Antibody Fv Variants Against an OsmC Family Protein

The target was an OsmC family protein from Pseudomonadota. Its binding site lay mainly on two helical segments, with the N-terminal loop at one edge.

Target sequence: MTIKKSANSKWSGDIKTGKGSISTQSGALNNQPYGFNTRFEDKPGSNPEELVAAAHSACFSMALSLALGEAGFTADNIDTKAVVSLDEVDDGFAVTHIALEVNAKIADIANEQFQALCEQTKKGCPISKLMNAEISLTANLL

Starting antibody Fv: VH: QVQLQESGPGLVKPSQTLSLTCSFSGFSPGTIPLNFGWIRQPSGKGLEWLAHIGWLDGKSYNPSLKSRLTISKDTSKNQVSLKITSVTAADTAVYFCAHVGQLQSALSYWGQGTLVTVSS VL: DIQMTQSTSSLSASVGDRVTITCRASQSVDKDLNWYQQKPGKAVKLLIYYSALLRSGVPSRFSGSGSGTDYTLTISSLQQEDFATYFCQQSEDEPLTFGQGTKLEIK

In silico complex, binder last:
Amino acid sequence: MTIKKSANSKWSGDIKTGKGSISTQSGALNNQPYGFNTRFEDKPGSNPEELVAAAHSACFSMALSLALGEAGFTADNIDTKAVVSLDEVDDGFAVTHIALEVNAKIADIANEQFQALCEQTKKGCPISKLMNAEISLTANLL
Amino acid sequence: QVQLQESGPGLVKPSQTLSLTCSFSGFSPGTIPLNFGWIRQPSGKGLEWLAHIGWLDGKSYNPSLKSRLTISKDTSKNQVSLKITSVTAADTAVYFCAHVGQLQSALSYWGQGTLVTVSS
Amino acid sequence: DIQMTQSTSSLSASVGDRVTITCRASQSVDKDLNWYQQKPGKAVKLLIYYSALLRSGVPSRFSGSGSGTDYTLTISSLQQEDFATYFCQQSEDEPLTFGQGTKLEIK
């Protein structure tokens, strides 16, 4: 079966001075403001790139938990950070890179096995499969 | 502890539908996704992947056989089923069911296989 | 379809030997390559997944390596119970495809 999750945005005005809002089906975001300055300048606030980072880090954590379970392990803790790079390229703007850093506490796993499972997870995670951007991974067994 | 067991008719006449059942047990609820596949091996030949059913009932089929294959799963009965329509002698093989790893897509547990012969 | 080729259909070896079995893909499978052991009358066993990850419970004398199109299964010191047929299988793209198998026989 197909799983569907939705979000919407509203935008008013020109690109520089306009106002946007973001809402998600679950209400995790509810008319959250965003705009040119939260995306391209230093104003704190929502932006498309941090939402991609949130999605990728969450997906990676879940996929790693699955990979560990199939290998016979259960993590005490999995913390994943994602950093999304937005660059000006020849064809406009693009997300060019996502850097993943995972820190995990897992009993009885050898580091070599942990590293290989994390690399497989980087490749196999559904959000990784969505991306054309380069994905890098740093994985630390605590 | 995880076990898979195929059951089939043994002998099927040409043009009929071959129905296979795989009974599974030993999976811990909520810890291992219930993904299964069917593979066959004709005598003296290699292995051929037939179909795959995911834990959310997503289905995929070998394109060369897709029009004749139907895979289904009934978790209340702990069973996976495969039907192959319009069989010929080319469908004579040992048929295996297997568990499929969700992320790795490896065939992590196999049944022992059941021989099906298509003959008049 | 990705074709998997095991160039050696049969290998003779003695207990204690180091044995290497090779597998080549018609295009890169990016380490989505698995190895299986098949013995008559027994269920097929997964040995190695993702090119080099050893399945829990498989003896450490088994190892896998490779990338791109070329992969190997190595048995470092062959034991009596290792005489079997070995298959590679790619899981990079559907349809999933298998090598023809390499039968390992006692010398």

Every structure and every effect on binding described here came from computation, and none was measured in an experiment. Antibody residues are marked HC (heavy chain) or LC (light chain) and numbered sequentially along each chain.

In the starting model, the heavy chain rested against target I3, L66, A67 and G124. LC Y50 and LC L53 covered target Q120 and A116, respectively, while LC D30, LC D32 and LC E92 formed salt bridges with target K123.

Trial 1. HC L103F was combined with LC E92R. The leucine, in CDR-H3, had packed against target A67 and G124, and the glutamate, in CDR-L3, had paired with target K123. The modelled interaction got weaker, and the starting Fv remained the working design. The variant could not be placed reliably on the target. Arginine may have repelled the lysine, or the aromatic ring may have fitted poorly, but the two effects could not be separated.

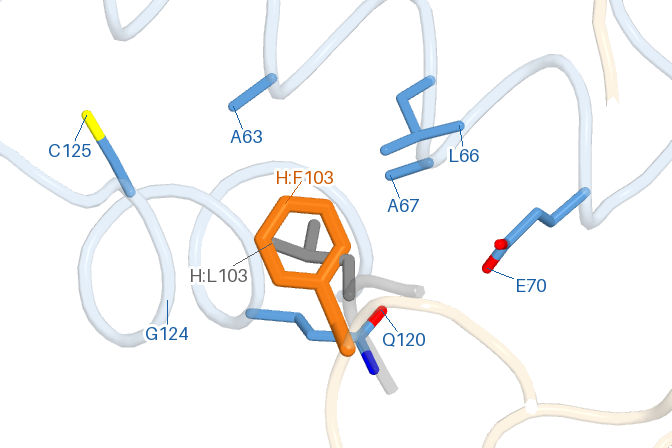
HC L103F is shown with the old side chain in gray, the new one in orange, and target residues including A67 and G124 in blue. In every panel, a dashed line is a polar contact in that particular model; some don't hold up in repeat predictions, and the text doesn't count them.

Trial 2. HC G58I put a branched side chain on a CDR-H2 glycine that had only grazed target M1. This mutation was expected to hurt binding severely and was dropped. No dependable model of the complex emerged. Glycine takes little room and permits backbone angles that isoleucine disfavors, so the loop's shape may have been disturbed.

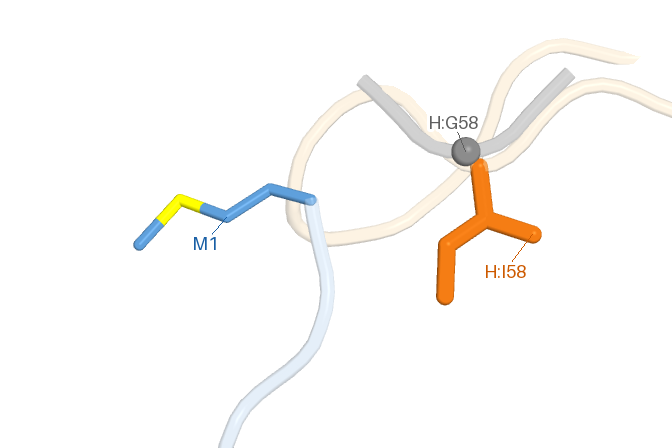
HC G58I is shown near target M1.

Trial 3. HC L103K exchanged the leucine lying against target A67 and G124 for lysine. The modelled interaction became much weaker, so leucine stayed. The variant's position on the target was uncertain, but a likely cost was burying a charge against small, nonpolar residues that could not compensate for its loss of water.

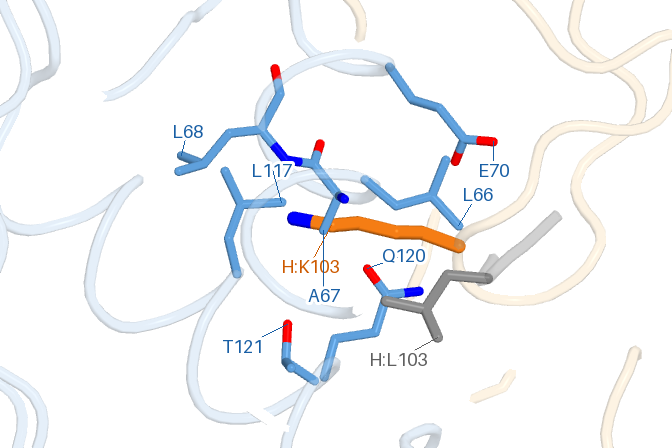
HC L103K is overlaid on the earlier design's pose, beside target L66, A67, E70 and Q120.

Trial 4. HC D57T replaced a CDR-H2 aspartate that had made only glancing contact with target M1. The result was a far weaker modelled interaction, and the mutation was set aside. The prediction gave no trustworthy arrangement of the complex, and the aspartate's slight contact did not explain so large a loss.

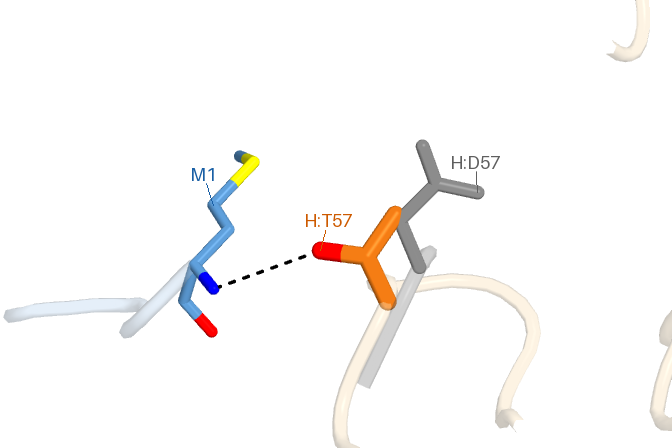
HC D57T appears alongside target M1.

Trial 5. HC L103M substituted a longer, unbranched side chain for the leucine on target A67 and G124. It was expected to help and entered the working design. Methionine kept those contacts and also reached target A63 and L66. Backbone hydrogen bonds linked it to target E70 and Q120, and another joined HC Q104 to target E70. The flexible, nonpolar chain probably followed the helical surface more closely, letting the loop settle against it.

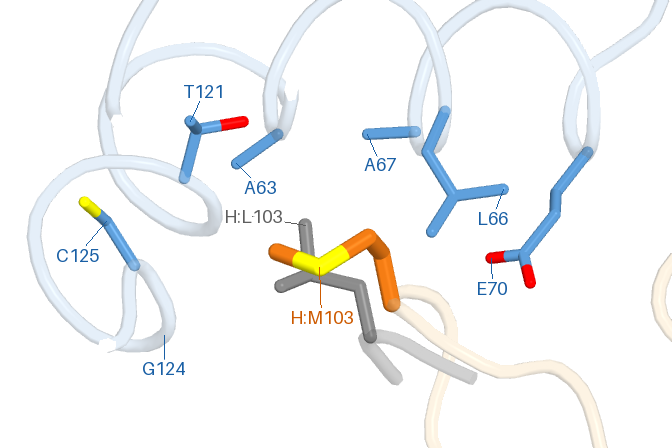
HC L103M is shown among target A63, L66, A67, E70 and G124.

Trial 6. HC M103Y placed an aromatic ring where methionine had touched target A63, L66, A67 and G124. The modelled interaction weakened, and methionine was retained. Tyrosine met target A63, L66 and P126, but gave up the packing on A67 and G124 and the backbone hydrogen bonds to E70 and Q120. HC Q104 still hydrogen-bonded to target E70, though no longer through the backbone. The rigid ring seemed unable to occupy the same space as methionine.

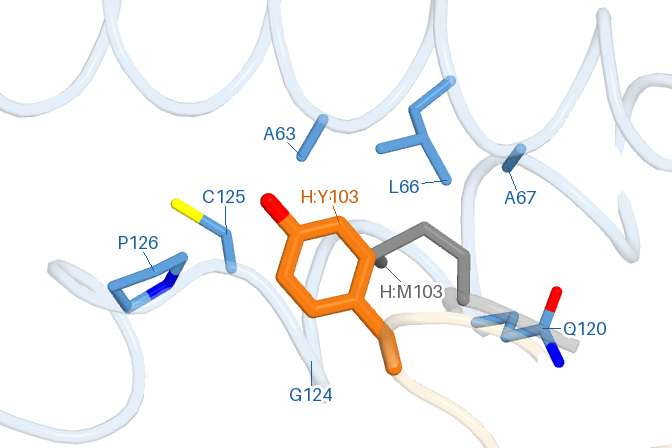
HC M103Y appears with target A63, L66, A67, G124 and P126.

Trial 7. HC G58K introduced lysine at the CDR-H2 glycine that had brushed target M1. The mutation was expected to hurt and was not kept. Lysine found no lasting partner on the target. Together with the isoleucine result, this suggested that the loop depended on glycine's small size or backbone freedom.

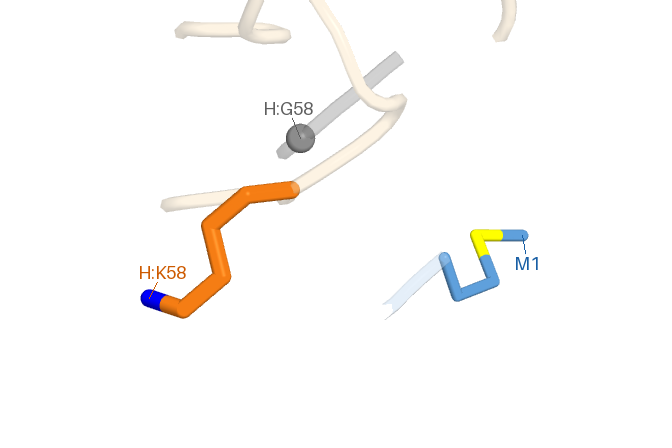
HC G58K is drawn with target M1.

Trial 8. HC Q102E turned an amide into an acid in CDR-H3, where glutamine had packed against target L66 and made a backbone hydrogen bond to target E70. Predicted binding was essentially unchanged, and the working design kept glutamine. Glutamate preserved both contacts, probably because it has nearly the same shape and neither contact required the side-chain amide.

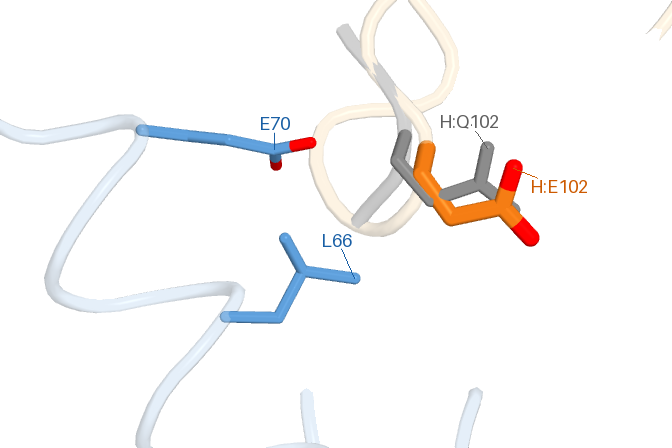
HC Q102E is shown beside target L66 and E70.

Trial 9. HC L56Y enlarged the CDR-H2 residue resting on target I3. The modelled interaction held about level, so leucine remained. Tyrosine maintained that packing, and its backbone hydrogen-bonded to the backbone of target M1. Such a bond requires no particular side chain, and either residue apparently supplied enough nonpolar surface for target I3.

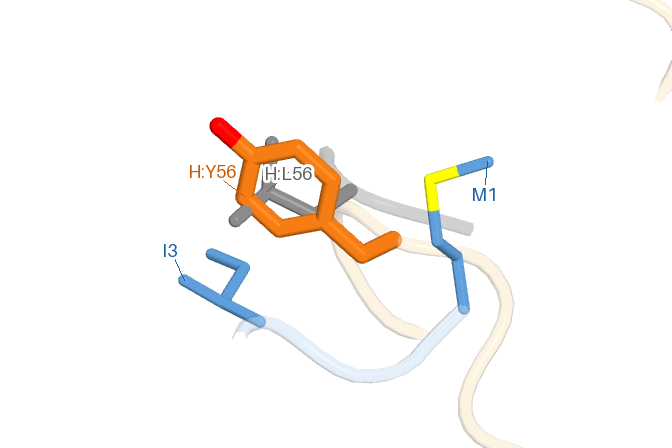
HC L56Y appears next to target M1 and I3.

Trial 10. HC D57K reversed the charge of the aspartate at the fringe of target M1. It was expected neither to help nor to hurt, and was not carried forward. Lysine made no persistent target contact, and the negative charge appeared dispensable. The earlier loss with threonine might have reflected its branching near the backbone, although that trial also used a different working design.

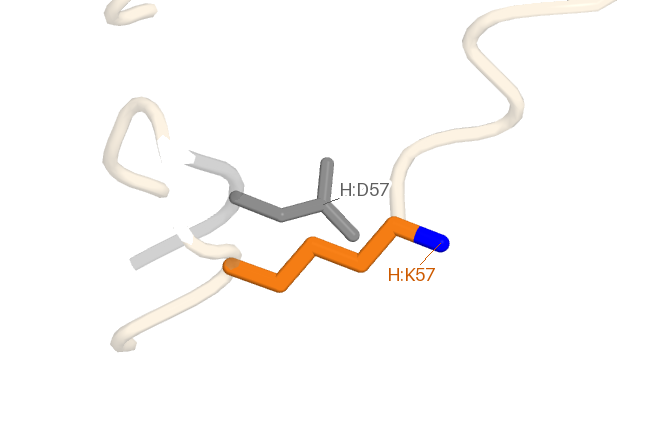
HC D57K is shown with no target residue close enough to draw.

Trial 11. HC M103L was paired with LC D30E in CDR-L1. The methionine had spanned target A63, L66, A67 and G124, while the aspartate had held target K123 through packing, a salt bridge and a backbone hydrogen bond. The modelled interaction got far weaker, and both mutations were discarded. Leucine packed only against target A63 and A67, and the backbone hydrogen bonds at HC positions 103 and 104 disappeared. LC E30 kept the packing and salt bridge but lost the backbone bond. Trial 5 suggested that leucine accounted for some of the loss, while the longer acid's share remained unknown.

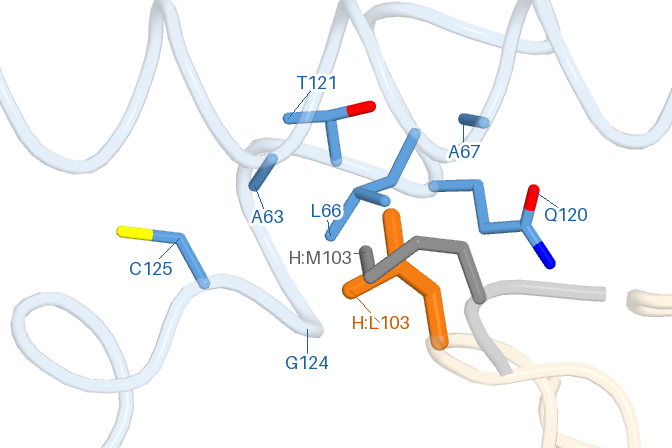
HC M103L is drawn among target A63, L66, A67, Q120 and G124.

Trial 12. HC G101F added a ring to a CDR-H3 glycine that had scarcely reached target E70. The modelled interaction grew stronger, and phenylalanine joined the working design. It packed against target E70, as HC M103 now did too. The backbone hydrogen bonds from HC M103 to target Q120 and from HC Q104 to target E70 were lost. Covering the glutamate, whose side chain has a nonpolar stem, probably outweighed those losses.

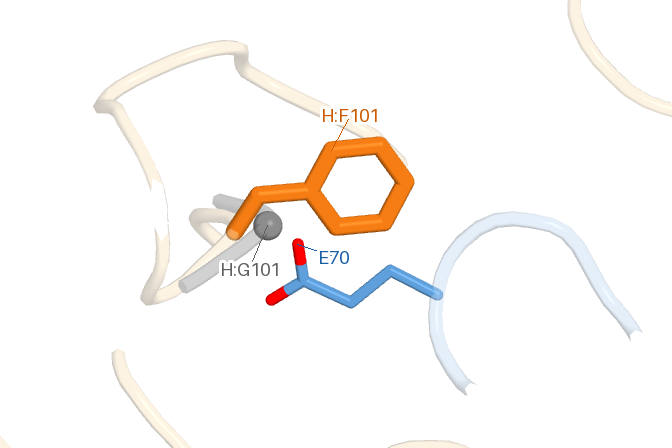
HC G101F is shown beside target E70.

Trial 13. HC I32S in CDR-H1 was made together with HC Q104G in CDR-H3. The isoleucine had lacked any stable target contact, and the glutamine had only skimmed target Q120. The pair was expected to help, and both were carried forward. Serine packed against target E70 and hydrogen-bonded to it, while glycine remained in marginal contact with target Q120. HC M103 regained its backbone bond to target Q120 and stopped packing against E70. The hydroxyl plausibly suited the carboxylate, and glycine may have relaxed CDR-H3, but neither mutation was tested alone.

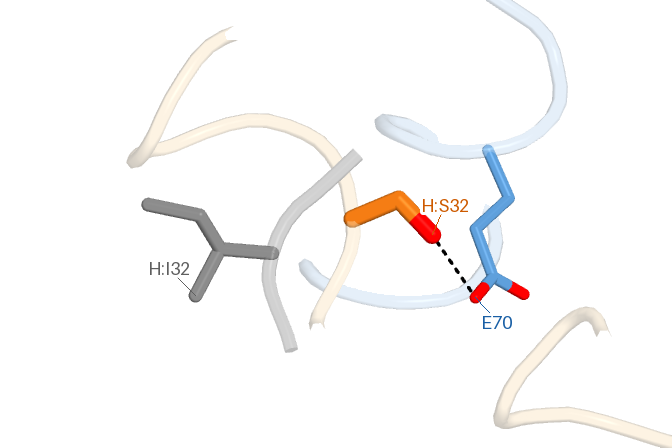
HC I32S appears with target E70.

Trial 14. HC M103H put a polar ring in place of the methionine, which by then lay against target A63, A67, Q120 and G124. A weaker modelled interaction left the working design unchanged. Histidine touched target A63, L66 and Q120 but lacked methionine's backbone hydrogen bonds, and the bond between HC S32 and target E70 also vanished. Like tyrosine, it probably conformed to this surface less readily than a flexible chain.

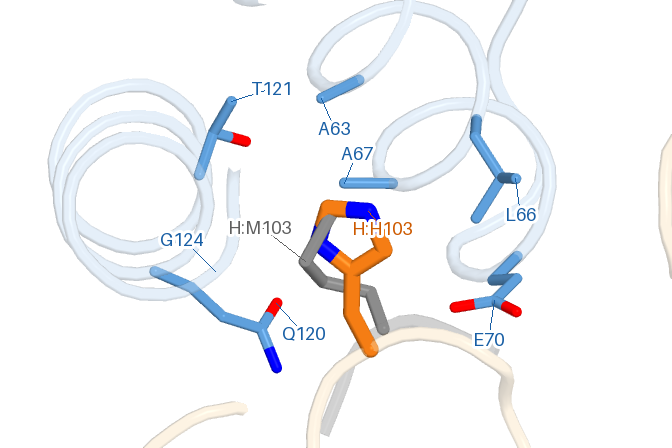
HC M103H is shown among target A63, L66, A67, E70, Q120 and G124.

Trial 15. HC Q102L made a nonpolar residue of the glutamine that had contacted target L66 and formed a backbone hydrogen bond to target E70. This was expected to hurt, so glutamine stayed. Leucine kept both interactions, leaving the loss unexplained by contacts. Since glutamate had been tolerated, the position may have preferred a longer side chain with a polar tip.

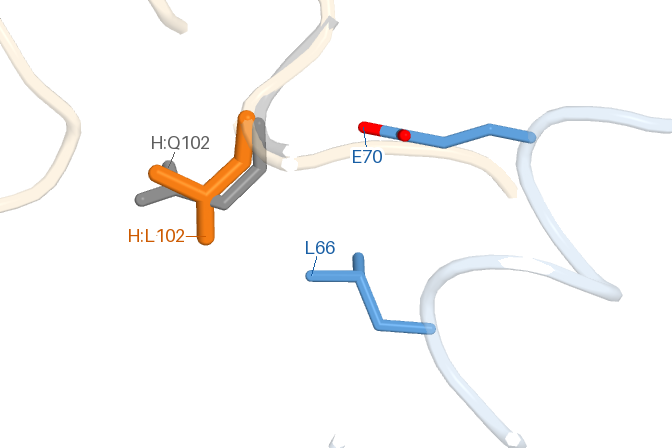
HC Q102L is drawn beside target L66 and E70.

The best design overall was the one reached in trial 13, carrying HC I32S, G101F, L103M and Q104G with an unchanged light chain. Its modelled interaction was far stronger than that of the starting Fv, and its interface was predicted with confidence.

Final sequence: VH: QVQLQESGPGLVKPSQTLSLTCSFSGFSPGTSPLNFGWIRQPSGKGLEWLAHIGWLDGKSYNPSLKSRLTISKDTSKNQVSLKITSVTAADTAVYFCAHVFQMGSALSYWGQGTLVTVSS VL: DIQMTQSTSSLSASVGDRVTITCRASQSVDKDLNWYQQKPGKAVKLLIYYSALLRSGVPSRFSGSGSGTDYTLTISSLQQEDFATYFCQQSEDEPLTFGQGTKLEIK

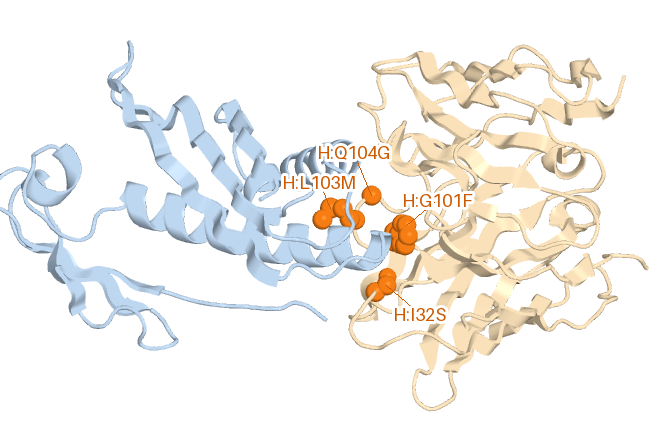
The whole final complex is shown with the target in pale blue, the antibody in pale orange, and side chains that differ from the start as orange spheres.

The predictions favored a binder whose CDR-H3 fitted closely against the target helices. The clearest preference was for flexible, nonpolar methionine at HC 103, lying over target A63, A67 and G124 with backbone hydrogen bonds to E70 and Q120. Target E70 was best accompanied by phenylalanine at HC 101 and serine at HC 32, the latter tested only with glycine at HC 104. Glutamine or glutamate suited HC 102, which joined HC P33 against target L66, and leucine or tyrosine suited HC 56 against target I3. The best model also retained acidic LC D30, LC D32 and LC E92 around target K123, with LC Y50 and LC L53 packed along the same helix, although none was varied alone.

The predictions disfavored lysine, tyrosine or histidine at HC 103, leucine at HC 102, threonine at HC 57, and large side chains in place of HC G58. HC L103F, LC E92R and LC D30E also warranted caution, though each weakened the modelled interaction only as part of a tested pair.